# Reading a nanobody interface on Rof

A valine on one strand of the target sits between two loops of the starting nanobody, one resting on it and the other hydrogen-bonding to its backbone. The target is Rof, a transcriptional antiterminator from Leptolyngbya.

Target sequence: MQPYQPIRCDLYDELVLLAMRHQSCTIVYQDAAHQKIVLEAQIVDVYSQNKQEFLRLQSGTILRLDTLVQVNQLKFKDGSGDFGNF

Starting nanobody: QVQLVESGGGLVQAGDSLRLSCAASGRTSSNLAAGWFRQALGKEREFVAVILLNVDFEYYTDSVKGRFTISRDNAKNTVYLQMNSLKPEDTAVYYCARASRNDLQPPSSPDSYDYWGQGTQVTVSS

Predicted starting complex, target first:
């Protein structure tokens, strides 16, 4: 239920590149229960809907981009689950 | 096939440091993450720390943040736990673990890990 917090544009662009290359990624995100989840998965789409931004995994799983902690070596949050400055 | 051997445990006094090691042997294709867990007498096994083996990510339980550091040496197939400012509450058998699956849901659950060491005792006297 939290309002969407946009990620940096350069991080969005990196996700689009990963999706275009069909690369399997190590993805760390924070779920609704605030637990860290680690996945090895392929991003198949990155898109905007209703002023929010999402990715879809090959499994069909959809993640809102502001739940991401880290994708490969790209850090979205500082690992505590809070947004940080880059 | 991954076999895990912990070492470095012992008896120390409060405030001391110890460094635990976990050496892995066998095939490395199952290496998503390595974790440390601990089990005090009469309690369930609890999460301490996790390190991902293919990217730079570490995560700690709150009670050890700032005191413990997990690290890895991929050339030696070894994961370490540097434990500083030890407290009597840290007394436990420490287990290293490895996850071979494509996900950790969550990394704090022992059920996320496929391989376990035999454990090394750490005893911190006051």
């Amino acid at each position: 239920m939290q309002p969407y917090q946009p990620i940096r544009c350069d991080l969005y662009d990196e996700l689009v590149l990963l999706a275009m290359r069909h690369q399997s990624c190590t993805i760390v995100y924070q779920d609704a229960a605030h637990q860290k989840i680690v996945l090895e998965a392929q991003i198949v789409d990155v898109y905007s809907q209703n002023k929010q931004e999402f990715l879809r995994l090959q499994s069909g799983t959809i993640l809102r981009l502001d739940t991401l902690v880290q994708v490969n070596q790209l850090k979205f949050k500082d690992g505590s689950g809070d947004f940080g400055n880059f | 096939q991954v076999q895990l051997v912990e070492s470095g445990g012992g008896l120390v006094q409060a405030g001391d440091s110890l460094r635990l090691s976990c050496a892995a042997s066998g095939r490395t294709s199952s290496n998503l993450a390595a974790g440390w867990f601990r089990q005090a007498l009469g309690k369930e096994r609890e999460f301490v720390a996790v390190i991902l083996l293919n990217v730079d990510f570490e995560y700690y339980t709150d009670s050890v943040k700032g005191r413990f550091t997990i690290s890895r040496d991929n050339a030696k197939n070894t994961v370490y736990l540097q434990m500083n400012s030890l407290k009597p509450e840290d007394t436990a058998v420490y287990y290293c673990a490895r996850a071979s699956r494509n996900d950790l849901q969550p990394p704090s659950s022992p059920d996320s890990y496929d391989y376990w060491g035999q454990g090394t005792q750490v005893t911190v006297s006051s």

Every structure and binding effect described here is a computed prediction, with nothing measured. Numbering is sequential along each chain and follows no antibody scheme.

The valine is the target's Val38. The binder's CDR3 runs alongside it, from target Gln35 to Glu40, while CDR2 reaches across to target Thr26, Val28 and Gln70. Each candidate carries one substitution in the binder and is compared with the parent, the best design so far.

## p.Glu58Thr

Binder Glu58, in CDR2, has no lasting contact with the target. With threonine there, predicted binding is about the same. Thr58 makes no steady contact either, which probably explains the indifference, and the parent stays.

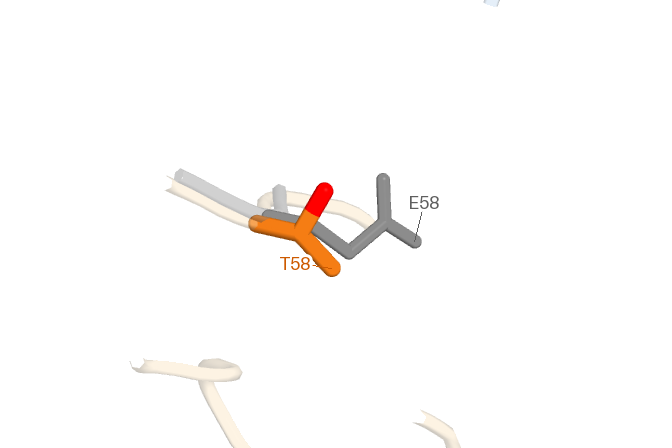
The p.Glu58Thr site, with the old side chain gray and the new one orange; target residues, blue in the close-ups, are too distant to appear here. These views use one predicted model apiece and draw its polar contacts as dashes; a bond that most other predictions lack is treated as absent in the text.

## p.Val55Thr

Val55, in CDR2, rests against target Thr26 and Asn72. The threonine candidate is predicted to bind far worse and cannot be placed reliably on the target. Threonine nearly matches valine in shape but swaps a methyl for a hydroxyl, so the spot seems to need a nonpolar surface despite its polar neighbours.

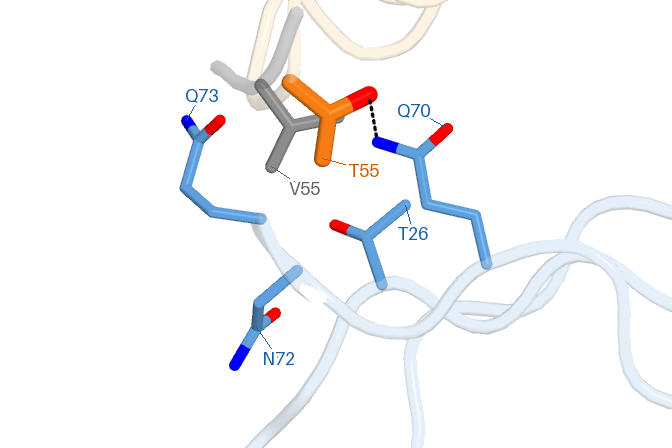
The p.Val55Thr substitution beside target Thr26, Gln70, Asn72 and Gln73.

## p.Asn102Gly

In CDR3, Asn102 forms a backbone-to-backbone hydrogen bond with target Glu40. Glycine leaves predicted binding essentially unchanged. It only grazes Glu40, suggesting that neither this bond nor the asparagine side chain contributes much. The parent keeps Asn102.

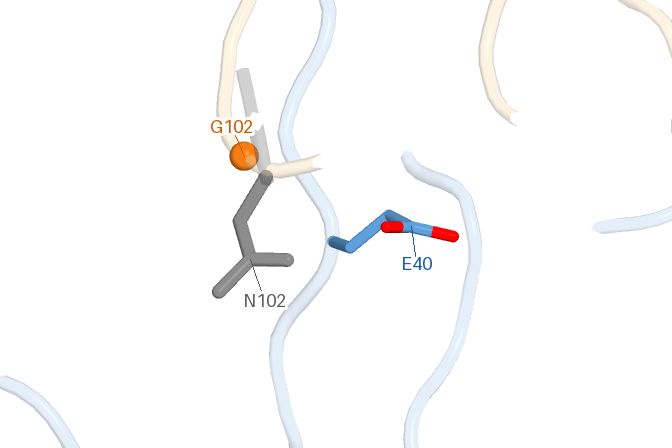
The p.Asn102Gly substitution near target Glu40.

## p.Pro106Asn

Pro106, in CDR3, lies against target Gln35. The asparagine candidate is predicted to bind better and becomes the parent.

Asn106 contacts target Ile37, and the loop's contacts rearrange. Binder Gln105 takes over from Leu104 in bonding to the backbone of Val38, and binder Arg101 gains a salt bridge with Glu40. Binder Asn102 loses its bond to Glu40, and Asp103 leaves target Leu39. Removing proline's rigid ring may permit a better alignment with the strand, with asparagine suiting the new arrangement.

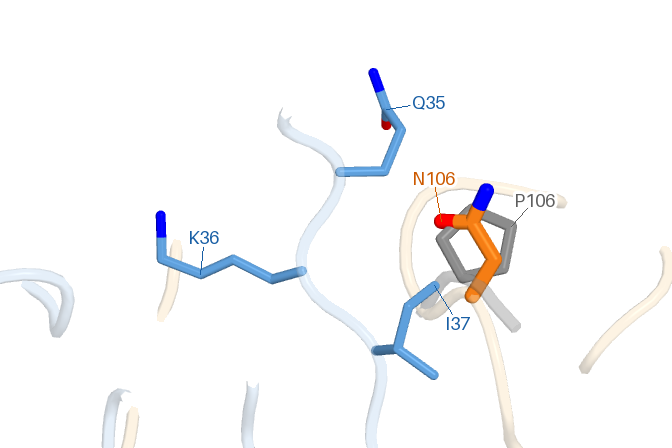
The p.Pro106Asn substitution beside target Gln35, Lys36 and Ile37.

## p.Phe57Ser

The ring of Phe57, in CDR2, touches target Val28, Lys36 and Gln70. With serine, the nanobody is predicted to bind far worse.

The pose shifts. Ser57 and binder Tyr59 hydrogen-bond to Gln70, and the earlier backbone bonds of binder Asn102 and Leu104 return. However, binder Asn54 loses its bond to target Thr26, and Asp56 its backbone bonds to Gln70 and Gln73. The ring probably both buries nonpolar surface and holds CDR2 in position.

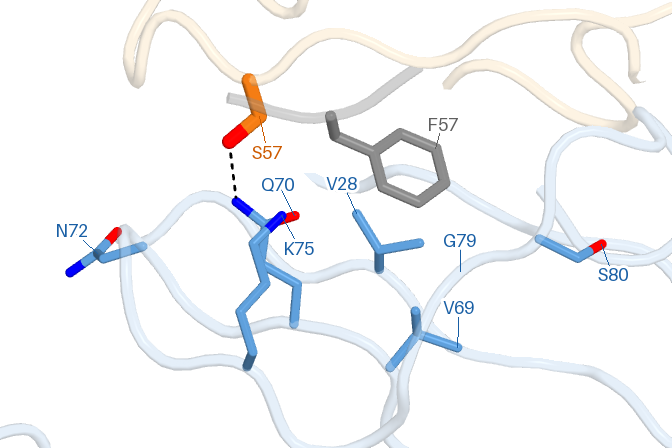
The p.Phe57Ser substitution, with target residues including Val28, Val69 and Gln70.

## p.Asn54Asp

Asn54, in CDR2, hydrogen-bonds to target Thr26 and Glu40. Aspartate is predicted to bind far worse, and no dependable pose emerges. It keeps the shape but loses the amide's hydrogen-bond donor and brings a negative charge that probably repels Glu40.

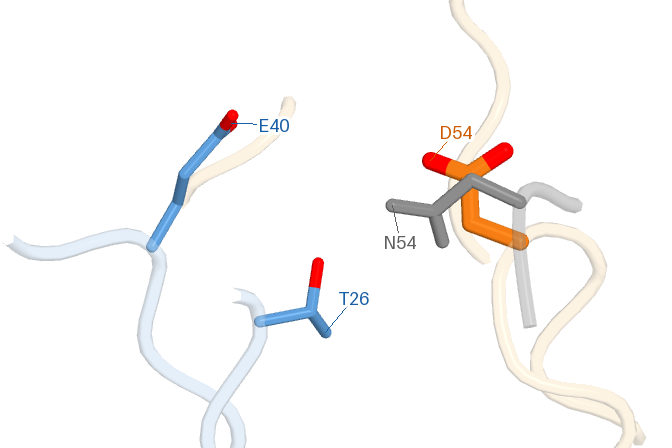
The p.Asn54Asp substitution with target Thr26 and Glu40.

## p.Pro107Leu

Pro107, in CDR3, leans on target Val38. Leucine is predicted to bind better, and this candidate becomes the parent.

Leu107 touches both Val38 and target Lys36, and forms a backbone-to-backbone bond with Lys36. Binder Asn106 gains contact with Gln35 and Tyr59 with target Ser80, while Val55 leaves Gln73. Proline lacks a backbone NH, so leucine plausibly helps by extending the strand pairing while keeping nonpolar cover over Val38.

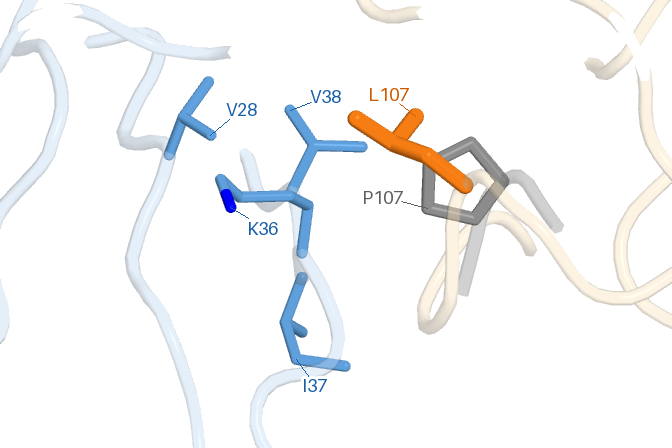
The p.Pro107Leu substitution with target Val28, Lys36, Ile37 and Val38.

## p.Leu107Gln

Leu107, with its contacts to target Lys36 and Val38, now becomes glutamine. The candidate is predicted to bind far worse, and its placement is uncertain. Glutamine offers the same backbone NH, so the loss points to the side chain: a polar amide is probably a poor partner for Val38.

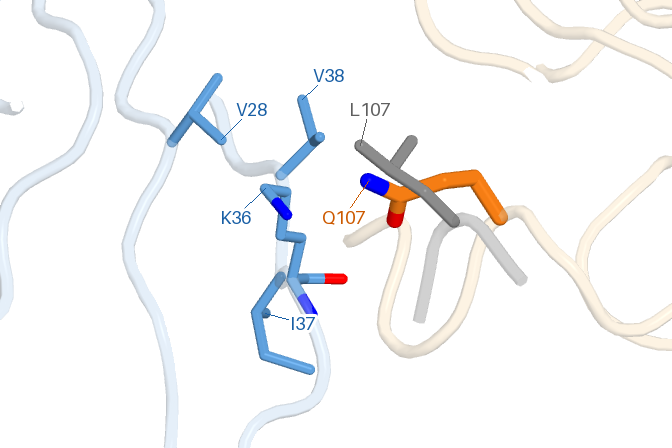
The p.Leu107Gln substitution with target Val28, Lys36, Ile37 and Val38.

## p.Ser108Arg

Ser108, in CDR3, hydrogen-bonds to target Gln35. With arginine the design is predicted to bind far worse, without a trustworthy pose. The long, charged side chain may be unable to replace serine's short-range bond, or may crowd this end of the strand.

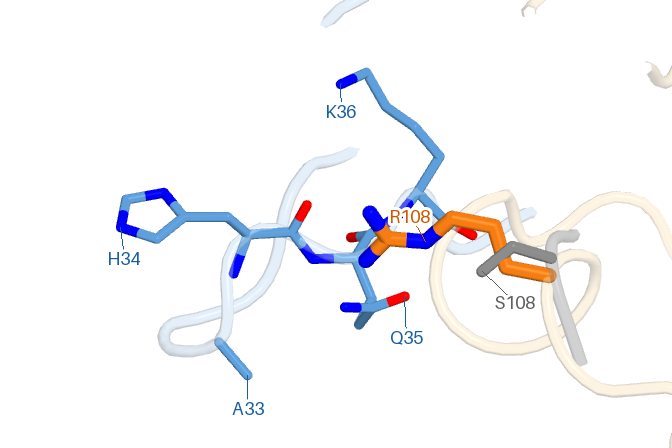
The p.Ser108Arg variant laid onto the parent's pose, near target Ala33, His34, Gln35 and Lys36.

## p.Asn54Tyr

Asn54 still bridges target Thr26 and Glu40 when tyrosine replaces it. This candidate is predicted to bind far worse. Tyr54 finds no steady partner, and binder Tyr59 loses Ser80. Taken with the aspartate result, this suggests a need for a compact, neutral group that donates hydrogen bonds.

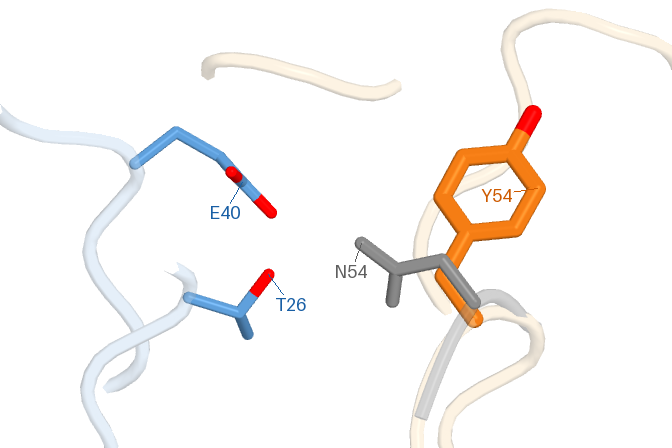
The p.Asn54Tyr substitution with target Thr26 and Glu40.

## p.Phe57Glu

In the current parent, Phe57 covers target Val28 and Gln70. Glutamate is predicted to bind far worse, and the complex cannot be modelled with confidence. Like serine, it removes the ring, and a carboxylate beside Val28 is probably costly to strip of water.

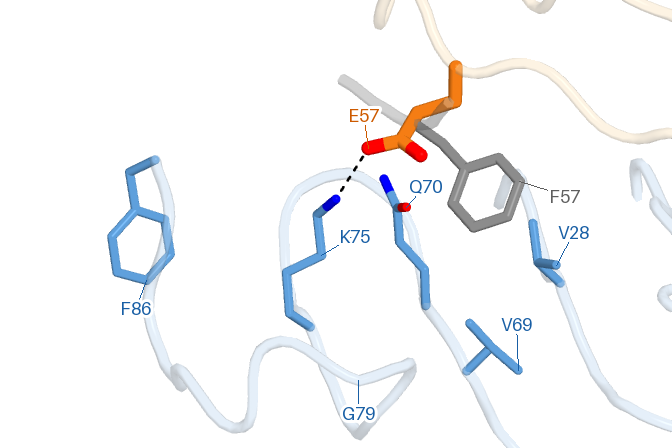
The p.Phe57Glu substitution, with target residues including Val28, Gln70 and Lys75.

## p.Leu104Tyr

Leu104, in CDR3, contacts target Val38. Tyrosine is predicted to bind about equally well, so the parent stands. Tyr104 lies against Ile37 instead, and binder Tyr59 loses Ser80. There seems to be room for a ring here, but no net benefit.

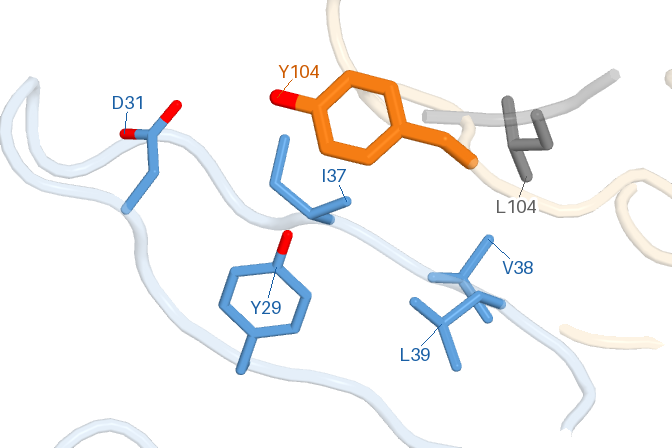
The p.Leu104Tyr substitution, with the parent laid onto the new pose, near target Ile37, Val38 and Leu39.

## p.Asn106Ser

Asn106 touches target Gln35 in this parent. Shortened to serine, it gives a candidate predicted to bind far worse, with no reliable pose. Serine also lacks proline's ring, so freeing the backbone is apparently not enough, and asparagine's own side chain seems to matter.

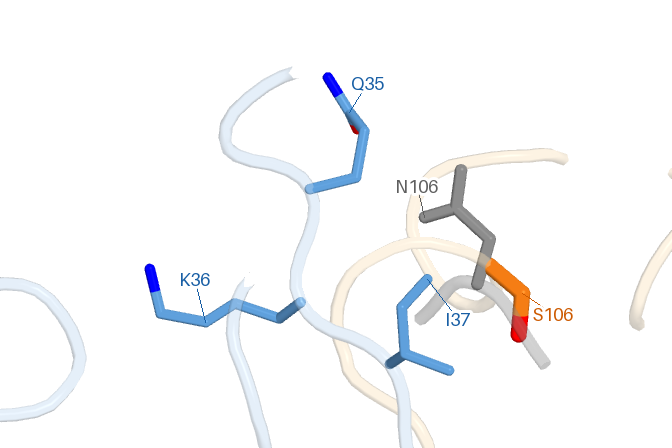
The p.Asn106Ser variant laid onto the parent's pose, beside target Gln35, Lys36 and Ile37.

## p.Gln105Leu

Gln105, in CDR3, pairs its backbone with that of target Val38. The leucine candidate is predicted to bind better and takes over as parent.

Leu105 keeps the backbone bond and also presses against Val38. Binder Val55 regains Gln73, while Tyr59 loses Ser80. The likely benefit is nonpolar contact with the valine, which may also shield the backbone bond from water.

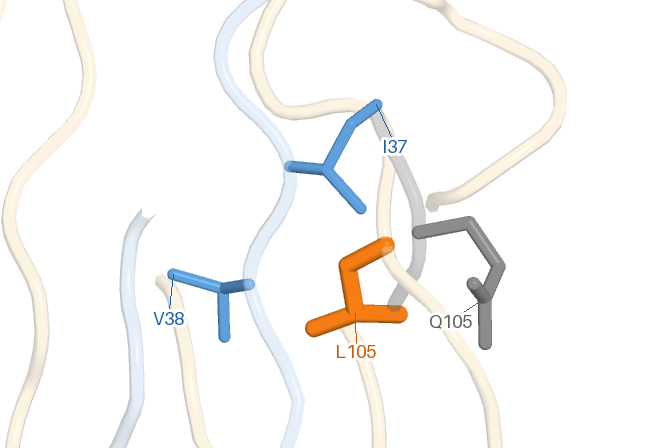
The p.Gln105Leu substitution beside target Ile37 and Val38.

## p.Asn106Gln

Asn106 now rests on target Ile37. Glutamine, the same amide on a chain one carbon longer, is predicted to bind far worse.

Gln106 holds no steady contact, and side contacts lapse between binder Leu104 and Leu39, Leu107 and Lys36, and Val55 and Gln73. Since serine also fares poorly, the position appears to need asparagine's particular reach and geometry.

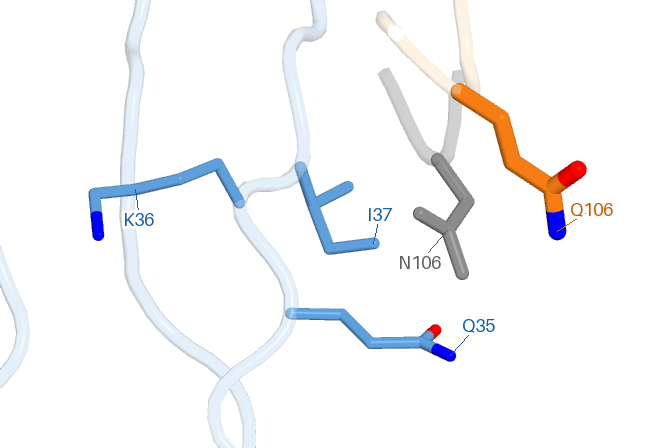
The p.Asn106Gln substitution beside target Gln35, Lys36 and Ile37.

## p.Phe57Val

Phe57, lying on target Val28 and Gln70, is changed to valine. The candidate is predicted to bind worse, though by less than with serine or glutamate.

Val57 touches Gln70 but not Val28. Binder Asp56 loses its backbone bonds to Gln70 and Gln73, Val55 trades its packing against Gln73 for a backbone bond, and Tyr59 meets target Val69. Nonpolar character seems to help, but valine is probably too short to do the ring's job.

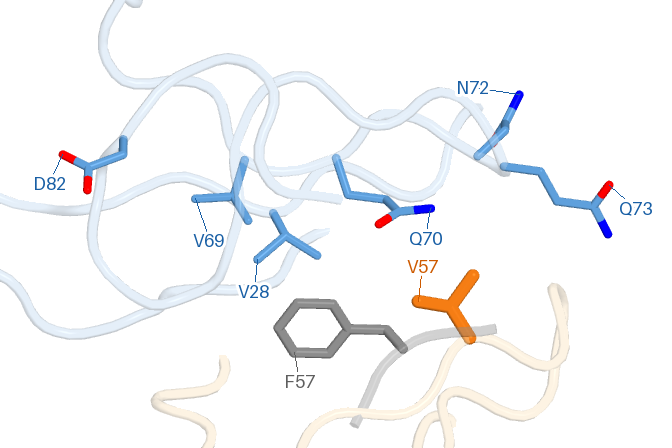
The p.Phe57Val substitution, with target residues including Val28, Val69, Gln70 and Gln73.

## p.Phe57Asp

Aspartate next replaces Phe57 against target Val28 and Gln70. This design is predicted to bind far worse.

In a shifted pose, Asp57 touches and hydrogen-bonds to Gln70 and forms a salt bridge with target Lys75, while binder Tyr59 engages Val69 and Gln70. Yet Asn54 loses its bond to Thr26, and Asp56 its bonds to Gln70 and Gln73. The new polar contacts apparently cannot repay the loss of the ring and of the CDR2 arrangement it supports.

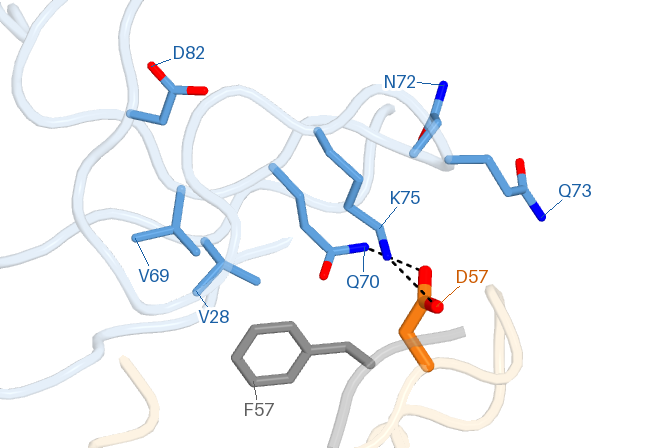
The p.Phe57Asp substitution, with target residues including Val28, Gln70 and Lys75.

## p.Leu104Thr

In this parent, Leu104 contacts target Ile37 and Leu39. Threonine is predicted to bind better and is carried forward. Thr104 touches the same residues, so the contacts do not explain the gain. One possibility is that a side chain branched at its first carbon favors the extended backbone needed for strand pairing.

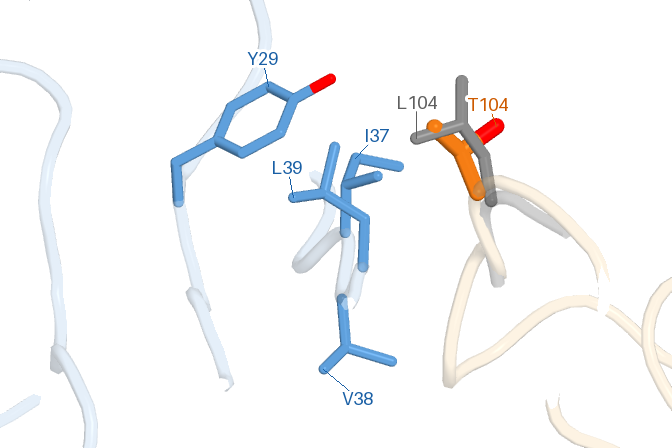
The p.Leu104Thr substitution with target Tyr29, Ile37, Val38 and Leu39.

## p.Glu58Thr

Glu58 still has no lasting partner on the target when threonine is tried in the new parent. Predicted binding hardly moves. Thr58 likewise stays out of steady contact, and glutamate is retained.

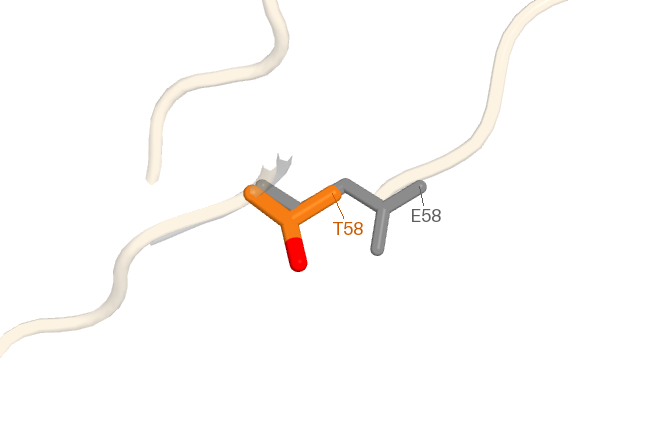
The p.Glu58Thr site, with no target residue near enough to draw.

## What Rof wants from a binder

The best design combines p.Leu104Thr, p.Gln105Leu, p.Pro106Asn and p.Pro107Leu, all in CDR3. It is predicted to bind far better than the starting nanobody, and its interface is modelled with confidence.

Final sequence: QVQLVESGGGLVQAGDSLRLSCAASGRTSSNLAAGWFRQALGKEREFVAVILLNVDFEYYTDSVKGRFTISRDNAKNTVYLQMNSLKPEDTAVYYCARASRNDTLNLSSPDSYDYWGQGTQVTVSS

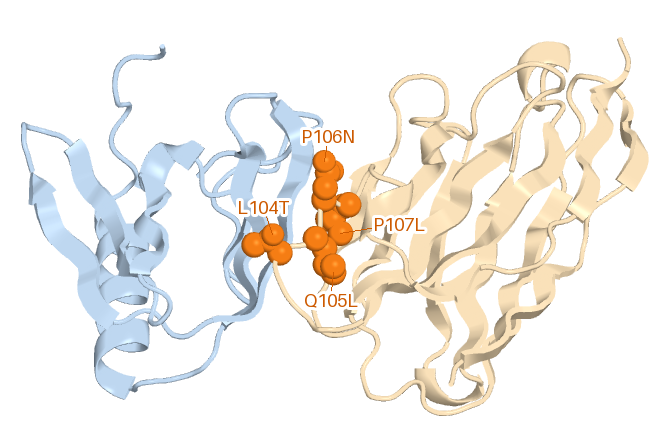
The whole final complex, with the target pale blue, the binder pale orange and the side chains that differ from the start as orange spheres.

The predictions favor a CDR3 that pairs with the target strand, with the backbones of binder Leu105 and Leu107 bonded to Val38 and Lys36. Both leucines cover Val38, as do binder Leu32 and Leu52. Asparagine is preferred at binder position 106, against Gln35 and Ile37, and threonine at 104, against Ile37 and Leu39. Binder Arg101 adds a salt bridge to Glu40, though its contribution is not tested separately.

In CDR2, they favor a small neutral amide at 54 for target Thr26 and Glu40, valine at 55 for Thr26 and Asn72, and a large nonpolar ring at 57 for Val28 and Gln70. That ring appears to support the backbone bonds of binder Asp56 to the target around Gln70 and Gln73. Binder positions 58 and 102 tolerate the substitutions tried.

The predictions disfavor proline at binder positions 106 and 107, polar replacements at 55, 57 and 107, an acid or a bulky ring at 54, and arginine at 108. Even close relatives of a well-fitted residue, such as threonine for Val55 or glutamine for Asn106, carry a large predicted cost.